The target is a VgrG/Pvc8 family contractile injection system protein from Aeromonas salmonicida.

Target sequence: MAQSTGLQFTVKVGALADSTFVVASFKLEEGLNRPFNLKLEVASHQPDIDFGAVLDQPCELLVWYNGELQRRVCGVVSEFAQGDSGFRRTRYSLEVKPALWRLSLRQ

Starting antibody Fv, numbered sequentially along each chain: VH: QVQLVQSGAEVKKPGSSVKVSCKASGGSLRNHLVSWVRQAPGQGLEWMGGIVLIFGITNYAQKFQGRVTITADESTSTAYMELSSLRSEDTAVYYCARDTSSSLGTFDIWGQGTMVTVSS VL: DIQMTQSPSTLSASVGDRVTITCRASRDDVIYAAWYQQKPGKAPKLLIYLADTLQSGVPSRFSGSGSGTEFTLTISSLQPDDFATYYCQQTPGSYLVTFGGGTKVEIK

All structures here, and all gains, losses and ties, are computed estimates rather than measurements.

## Mutant 1

The first mutant is heavy I54V + light D52S + light P92E + light Y95F. Heavy I54 rests on target F26 and L28, and light D52 touches target F87 and forms a salt bridge with R91. Light P92 grazes target V22 and V23, while light Y95 lies against L7 and F9.

The set is expected to hurt, so the starting design remains the incumbent, the best so far. Heavy V54 and light F95 keep their partners, and F95 adds a backbone hydrogen bond with target L7. Light S52 and E92 make no lasting contact. The lost salt bridge may contribute, though no edit is isolated.

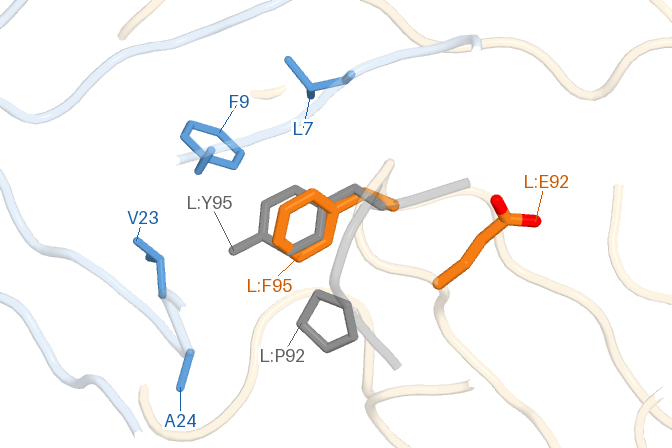
Light Y95F and P92E near target L7, F9, V23 and A24, with old side chains gray, new ones orange and target residues blue. Only one of the repeated predictions is pictured each time, with dashes for its possible hydrogen bonds; a bond that most other predictions lack is treated as absent in the text.

## Mutant 2

In heavy S101G + light Y32F, the serine's backbone hydrogen-bonds to target S25, and the tyrosine leans on target A43 and R89.

No real change is expected, and the incumbent stays. Heavy G101 keeps the bond, which needs no side chain, while light F32 shifts to target A24. Neither hydroxyl appears essential.

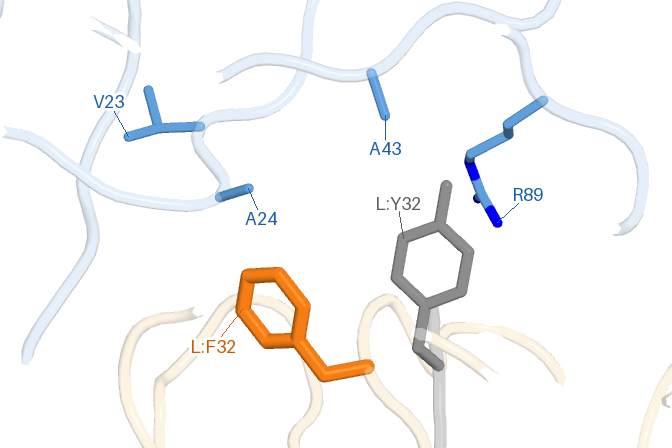
Light Y32F with target V23, A24, A43 and R89.

## Mutant 3

Heavy N59D + S101R changes an asparagine lying against target G6, L7 and Y65, and revisits the serine bonded to S25.

The expected effect is neutral, and neither edit is kept. Heavy D59 still touches target G6 and Y65 and hydrogen-bonds to the L7 backbone. Heavy R101 retains the S25 bond but brings positive charge near target K27. A small gain and a small repulsion may cancel.

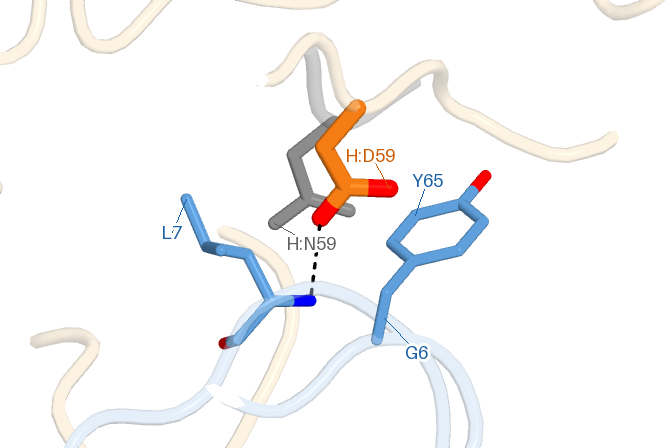
Heavy N59D with target G6, L7 and Y65.

## Mutant 4

Next comes heavy S103E + heavy L104F + light D29N + light S94N. Heavy L104 sits on target S25 and F26 and pairs backbones with A24. The others only skim the target: heavy S103 at A24 and S25, light D29 at S4, and light S94 at T5, L7 and Q8.

Together they are expected to help, and this mutant becomes the incumbent. Heavy F104 keeps the leucine's contacts and reaches target F9, which heavy F55 gives up. Light N94 hydrogen-bonds to the backbones of target T5 and L7, while heavy E103 and light N29 contribute little or no contact. The larger ring and the new bonds are plausible sources of the gain.

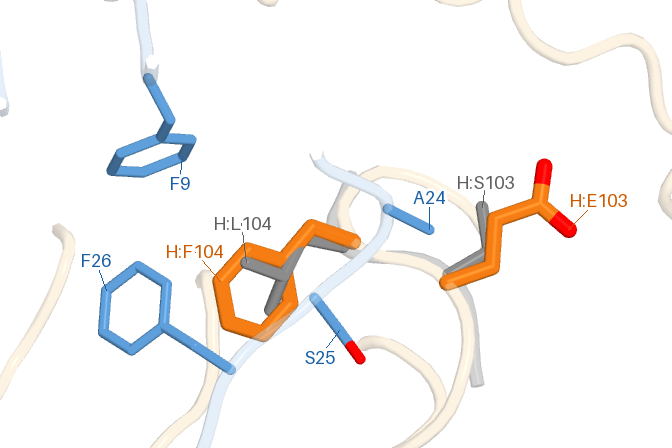
Heavy L104F and S103E with target F9, A24, S25 and F26.

## Mutant 5

Heavy F55D + S101L replaces a ring nestled among target F26, L28, V63 and R71, along with the serine bonded to S25.

This is expected to hurt badly. No reliable bound arrangement emerges, so there are no new contacts to read. Since heavy 101 has tolerated glycine and arginine, suspicion falls on the aspartate: burying a charge among mostly hydrophobic residues is costly.

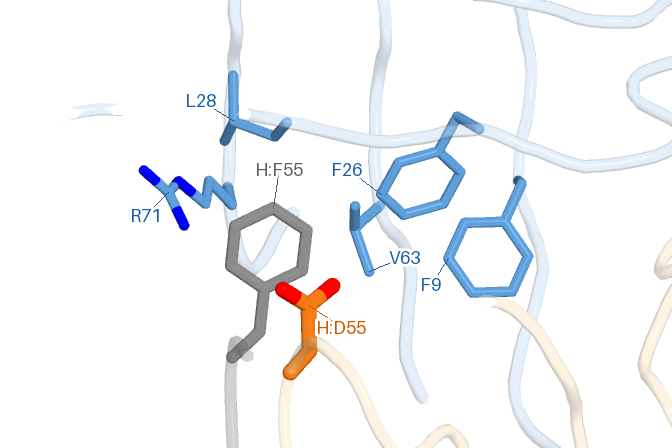
Heavy F55D with target F9, F26, L28, V63 and R71.

## Mutant 6

The edits are heavy I57D + F104I. The isoleucine covers target V63, Y65 and Q70, and the phenylalanine covers F9, S25 and F26 while bonding to the A24 backbone.

The pair is expected to hurt greatly. Heavy D57 leaves its patch to touch target L7 and form a salt bridge with R71. Heavy I104 loses target F9, and light N94 loses its bonds to T5 and L7. An exposed ion pair probably cannot repay so much disruption.

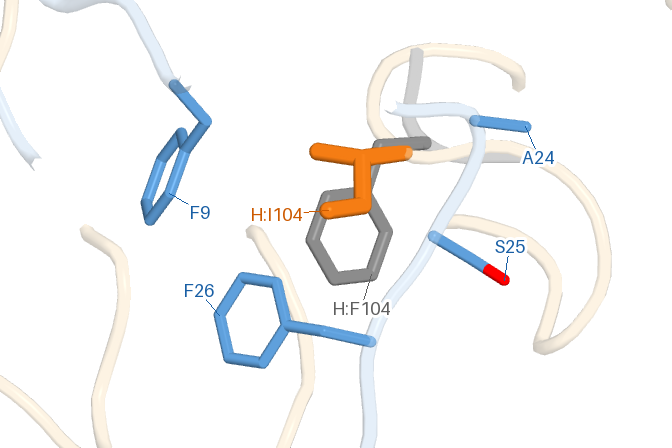
Heavy F104I with target F9, A24, S25 and F26.

## Mutant 7

Before heavy V52L + T58R, the valine contacts target L7 and F9, and the threonine just brushes Y65.

These edits are expected to help, and both pass into a new incumbent. Heavy L52 meets the same hydrophobic residues, perhaps filling the space better. Heavy R58 hydrogen-bonds through its backbone to target Y65, which heavy N59 now touches too, and heavy E103 gains a salt bridge with target R91. The loops may simply sit more snugly.

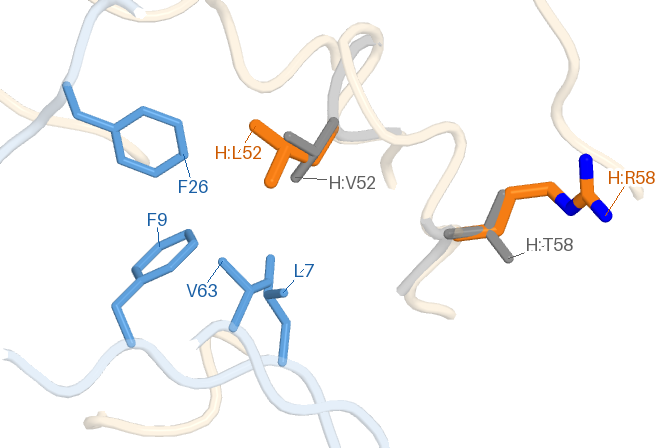
Heavy V52L and T58R with target L7, F9, F26 and V63.

## Mutant 8

Heavy I57F + E103G alters the isoleucine now resting on target Y65 and Q70 and the glutamate paired with R91.

The change is expected to hurt severely, and the complex can no longer be modelled with confidence. The ring may be too bulky, or glycine may loosen heavy CDR-H3 while removing its salt bridge.

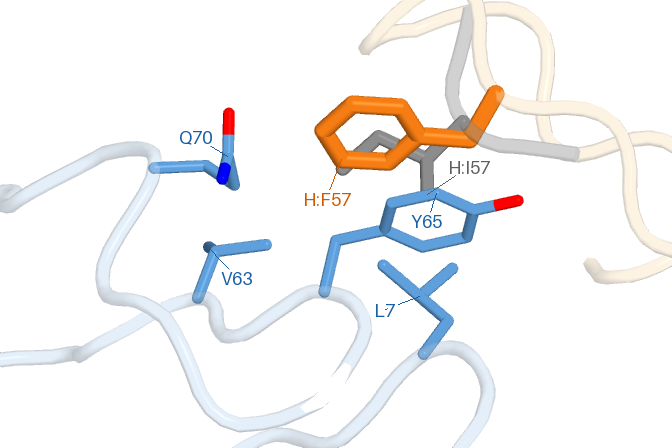
Heavy I57F with target L7, V63, Y65 and Q70.

## Mutant 9

This mutant combines heavy N31Y + heavy L52M + light I31L + light G93A. Heavy N31 touches target K27 and hydrogen-bonds to the L28 backbone, and heavy L52 meets L7 and F9. Light I31 contacts target V22, and light G93 skims L7 and Q8.

The combination is expected to hurt. Heavy Y31 lies on target K27 and L28 without the hydrogen bond, and heavy R30 loses its salt bridge to target E30. Heavy M52 trades target L7 for F26. Light L31 adds a backbone bond to target R89, and light A93 changes little. The polar losses around heavy CDR-H1 may outweigh the additions.

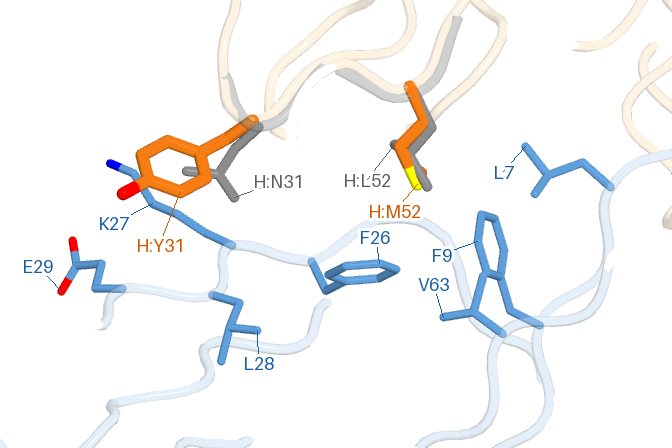
Heavy L52M and N31Y with target L7, F9, F26, K27, L28, E29 and V63.

## Mutant 10

Here the edits are heavy F55I + light I31A + light L50M + light G93D. Heavy F55 sits among target F26, L28, V63 and R71. Light I31 touches target V22, light L50 touches R91, and light G93 lies at the fringe of L7 and Q8.

This too is expected to hurt. Heavy I55 falls short of target L28, light A31 lets go of V22, and the heavy E103 salt bridge disappears. Light M50 and D93 behave like their predecessors. Reduced hydrophobic coverage is one likely cost.

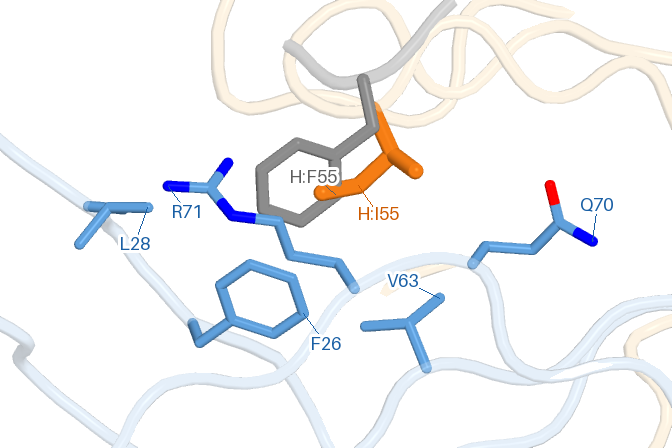
Heavy F55I with target F26, L28, V63, Q70 and R71.

## Mutant 11

Heavy N31D + heavy R58T + heavy F104L + light N94S includes three reversions. Heavy N31 and R58 hydrogen-bond to target L28 and Y65, respectively. Heavy F104 engages target F9 and A24 through F26, and light N94 engages T5 through L7.

The mutant is expected to hurt substantially. Heavy D31 keeps only target K27, heavy T58 loses the Y65 bond, and light S94 keeps only the L7 bond. Heavy L104 preserves the ring's partners, so the scattered loss of hydrogen bonds, and of the heavy E103 salt bridge, is the more visible explanation.

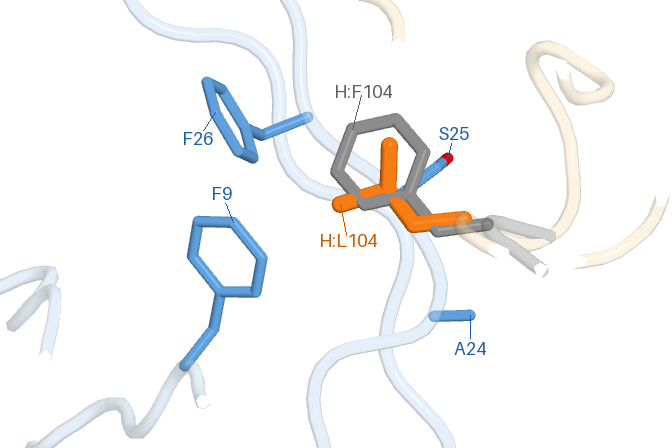
Heavy F104L with target F9, A24, S25 and F26.

## Mutant 12

Consider heavy L52A + heavy I54L + heavy S101T + light G93P. Heavy L52 contacts target L7 and F9, heavy I54 contacts L28, and heavy S101 bonds to S25. Light G93 hardly reaches target L7 and Q8.

These edits are expected to hurt. Heavy A52 loses target F9 and only grazes L7, while the other replaced positions keep their contacts. Alanine probably leaves a gap over the hydrophobic surface.

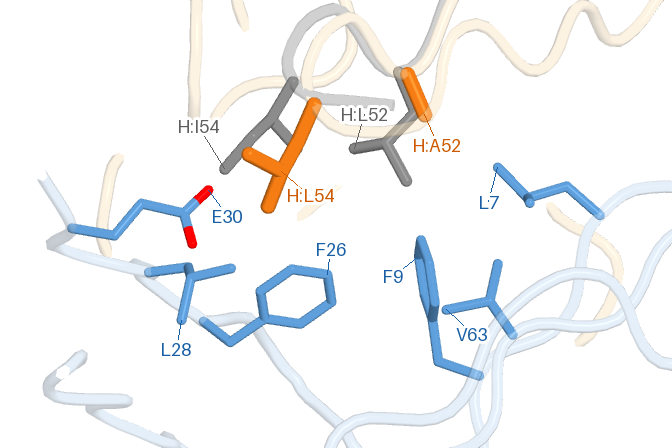
Heavy I54L and L52A with target L7, F9, F26, L28, E30 and V63.

## Mutant 13

Heavy L33I + light A33G changes a leucine in faint contact with target L7 and an alanine with no persistent target contact.

The pair is expected to help, making a new incumbent. Neither residue gains a contact. Indeed, heavy E103 loses its salt bridge, light I31 leaves target V22, and light Y32 loses a bond to the V23 backbone. The contacts do not explain this result, which may reflect loop shape.

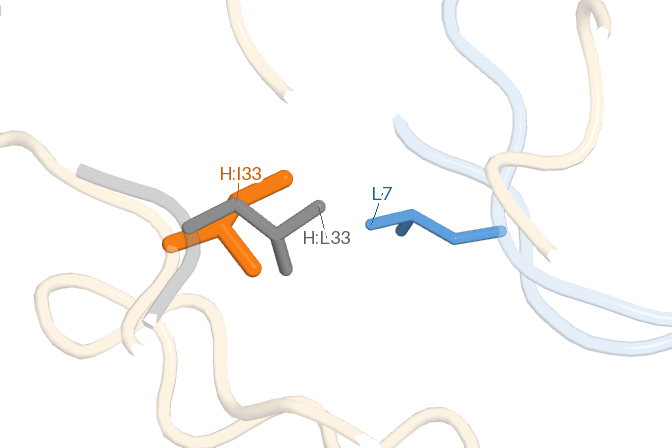
Heavy L33I beside target L7.

## Mutant 14

In heavy E103N + light P92D, the glutamate now only brushes target A24 and S25, and the proline holds no stable contact.

The edits are expected to hurt sharply. The new residues are just as peripheral, and a few contacts even appear elsewhere, so the interface offers no clear cause. Both acidic replacements of light P92 occur in losing mutants, hinting that proline supports its loop.

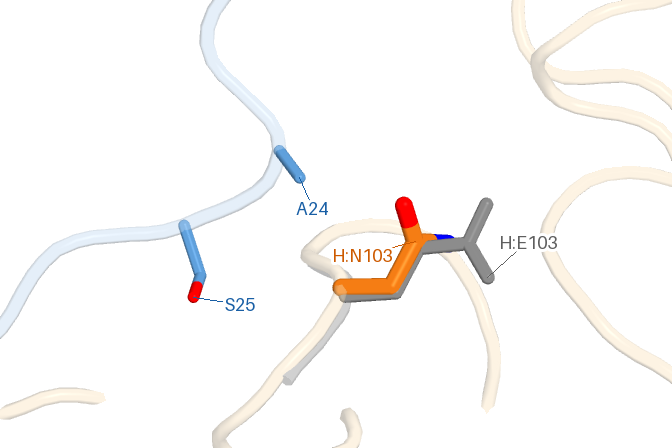
Heavy E103N with target A24 and S25.

## Mutant 15

Heavy F55L + light I31F replaces the ring on target F26, L28, V63 and R71, whose backbone also bonds to R71, and an isoleucine now away from the target.

On balance this is expected to hurt. Light F31 reaches target V22, but heavy L55 retains only its packing against V63 and R71. As with isoleucine, an aliphatic side chain seems unable to span this patch.

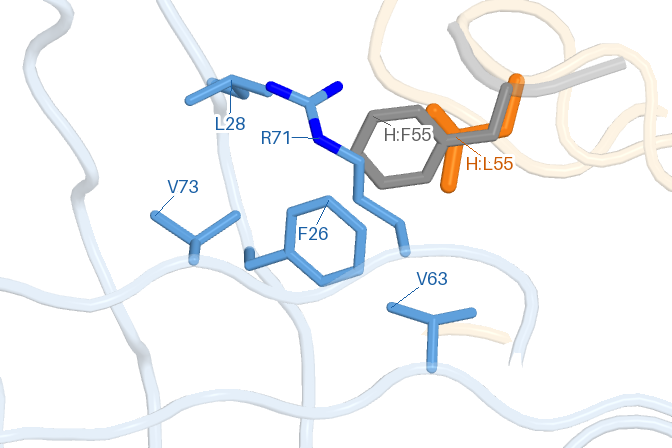
Heavy F55L with target F26, L28, V63, R71 and V73.

## Mutant 16

Heavy L52F + R58F puts rings in place of the leucine on target L7 and F9 and the arginine whose backbone bonds to Y65.

They are expected to hurt a great deal. Heavy F58 keeps the bond, but heavy F52 swaps target L7 for F26, as methionine did, and heavy N59 loses target Y65. A larger residue at heavy 52 may displace the loop.

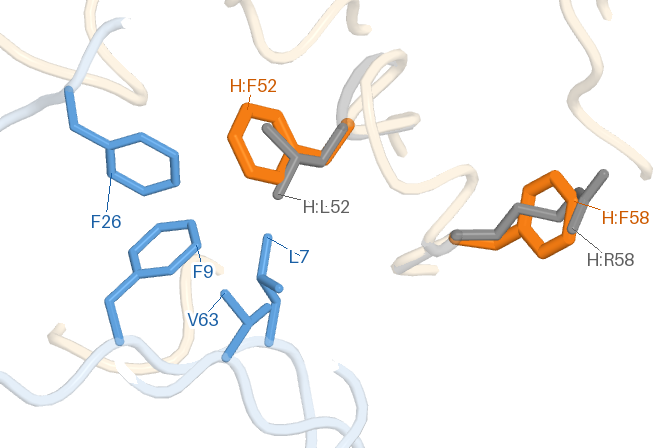
Heavy L52F and R58F with target L7, F9, F26 and V63.

## What the predictions favor

The best design is mutant 13, predicted to be far better than the start, with a confidently modelled interface. It carries heavy L33I + V52L + T58R + S103E + L104F and light D29N + A33G + S94N.

Its sequence: VH: QVQLVQSGAEVKKPGSSVKVSCKASGGSLRNHIVSWVRQAPGQGLEWMGGILLIFGIRNYAQKFQGRVTITADESTSTAYMELSSLRSEDTAVYYCARDTSSEFGTFDIWGQGTMVTVSS VL: DIQMTQSPSTLSASVGDRVTITCRASRDNVIYGAWYQQKPGKAPKLLIYLADTLQSGVPSRFSGSGSGTEFTLTISSLQPDDFATYYCQQTPGNYLVTFGGGTKVEIK

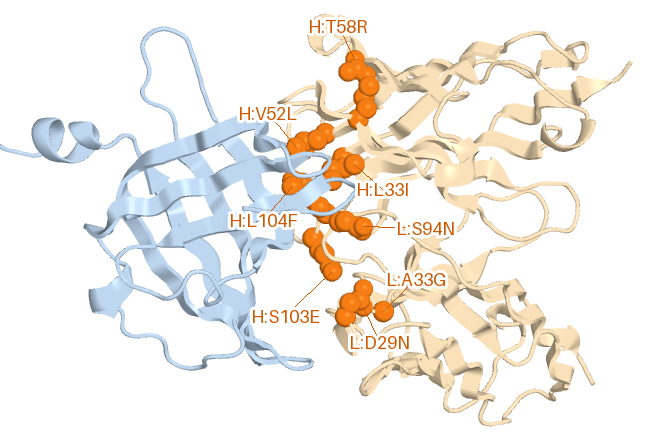
The whole final complex, with the target pale blue, the binder pale orange and side chains that differ from the start as orange spheres.

The predictions favor well-fitted hydrophobic side chains over the target strands bearing L7, F9, F26, L28 and V63. That means phenylalanine at heavy 55 and 104, a medium-sized leucine at heavy 52, and isoleucine at heavy 54 and 57, with light Y95 also covering target L7 and F9.

Around this core, they favor hydrogen bonds to the target backbone from asparagines at heavy 31 and light 94, plus the salt bridge from heavy R30 to target E30. Heavy 58, 101 and 104 bond through their own backbones, and heavy 101 tolerates very different side chains. Heavy E103 and light P92 seem worth keeping despite their scant contact.

Every edit was tested alongside others, so these preferences are inferences. They argue against aspartate at heavy 55 or 57, a smaller side chain at heavy 55, a ring at heavy 57, and either alanine or anything larger than leucine at heavy 52.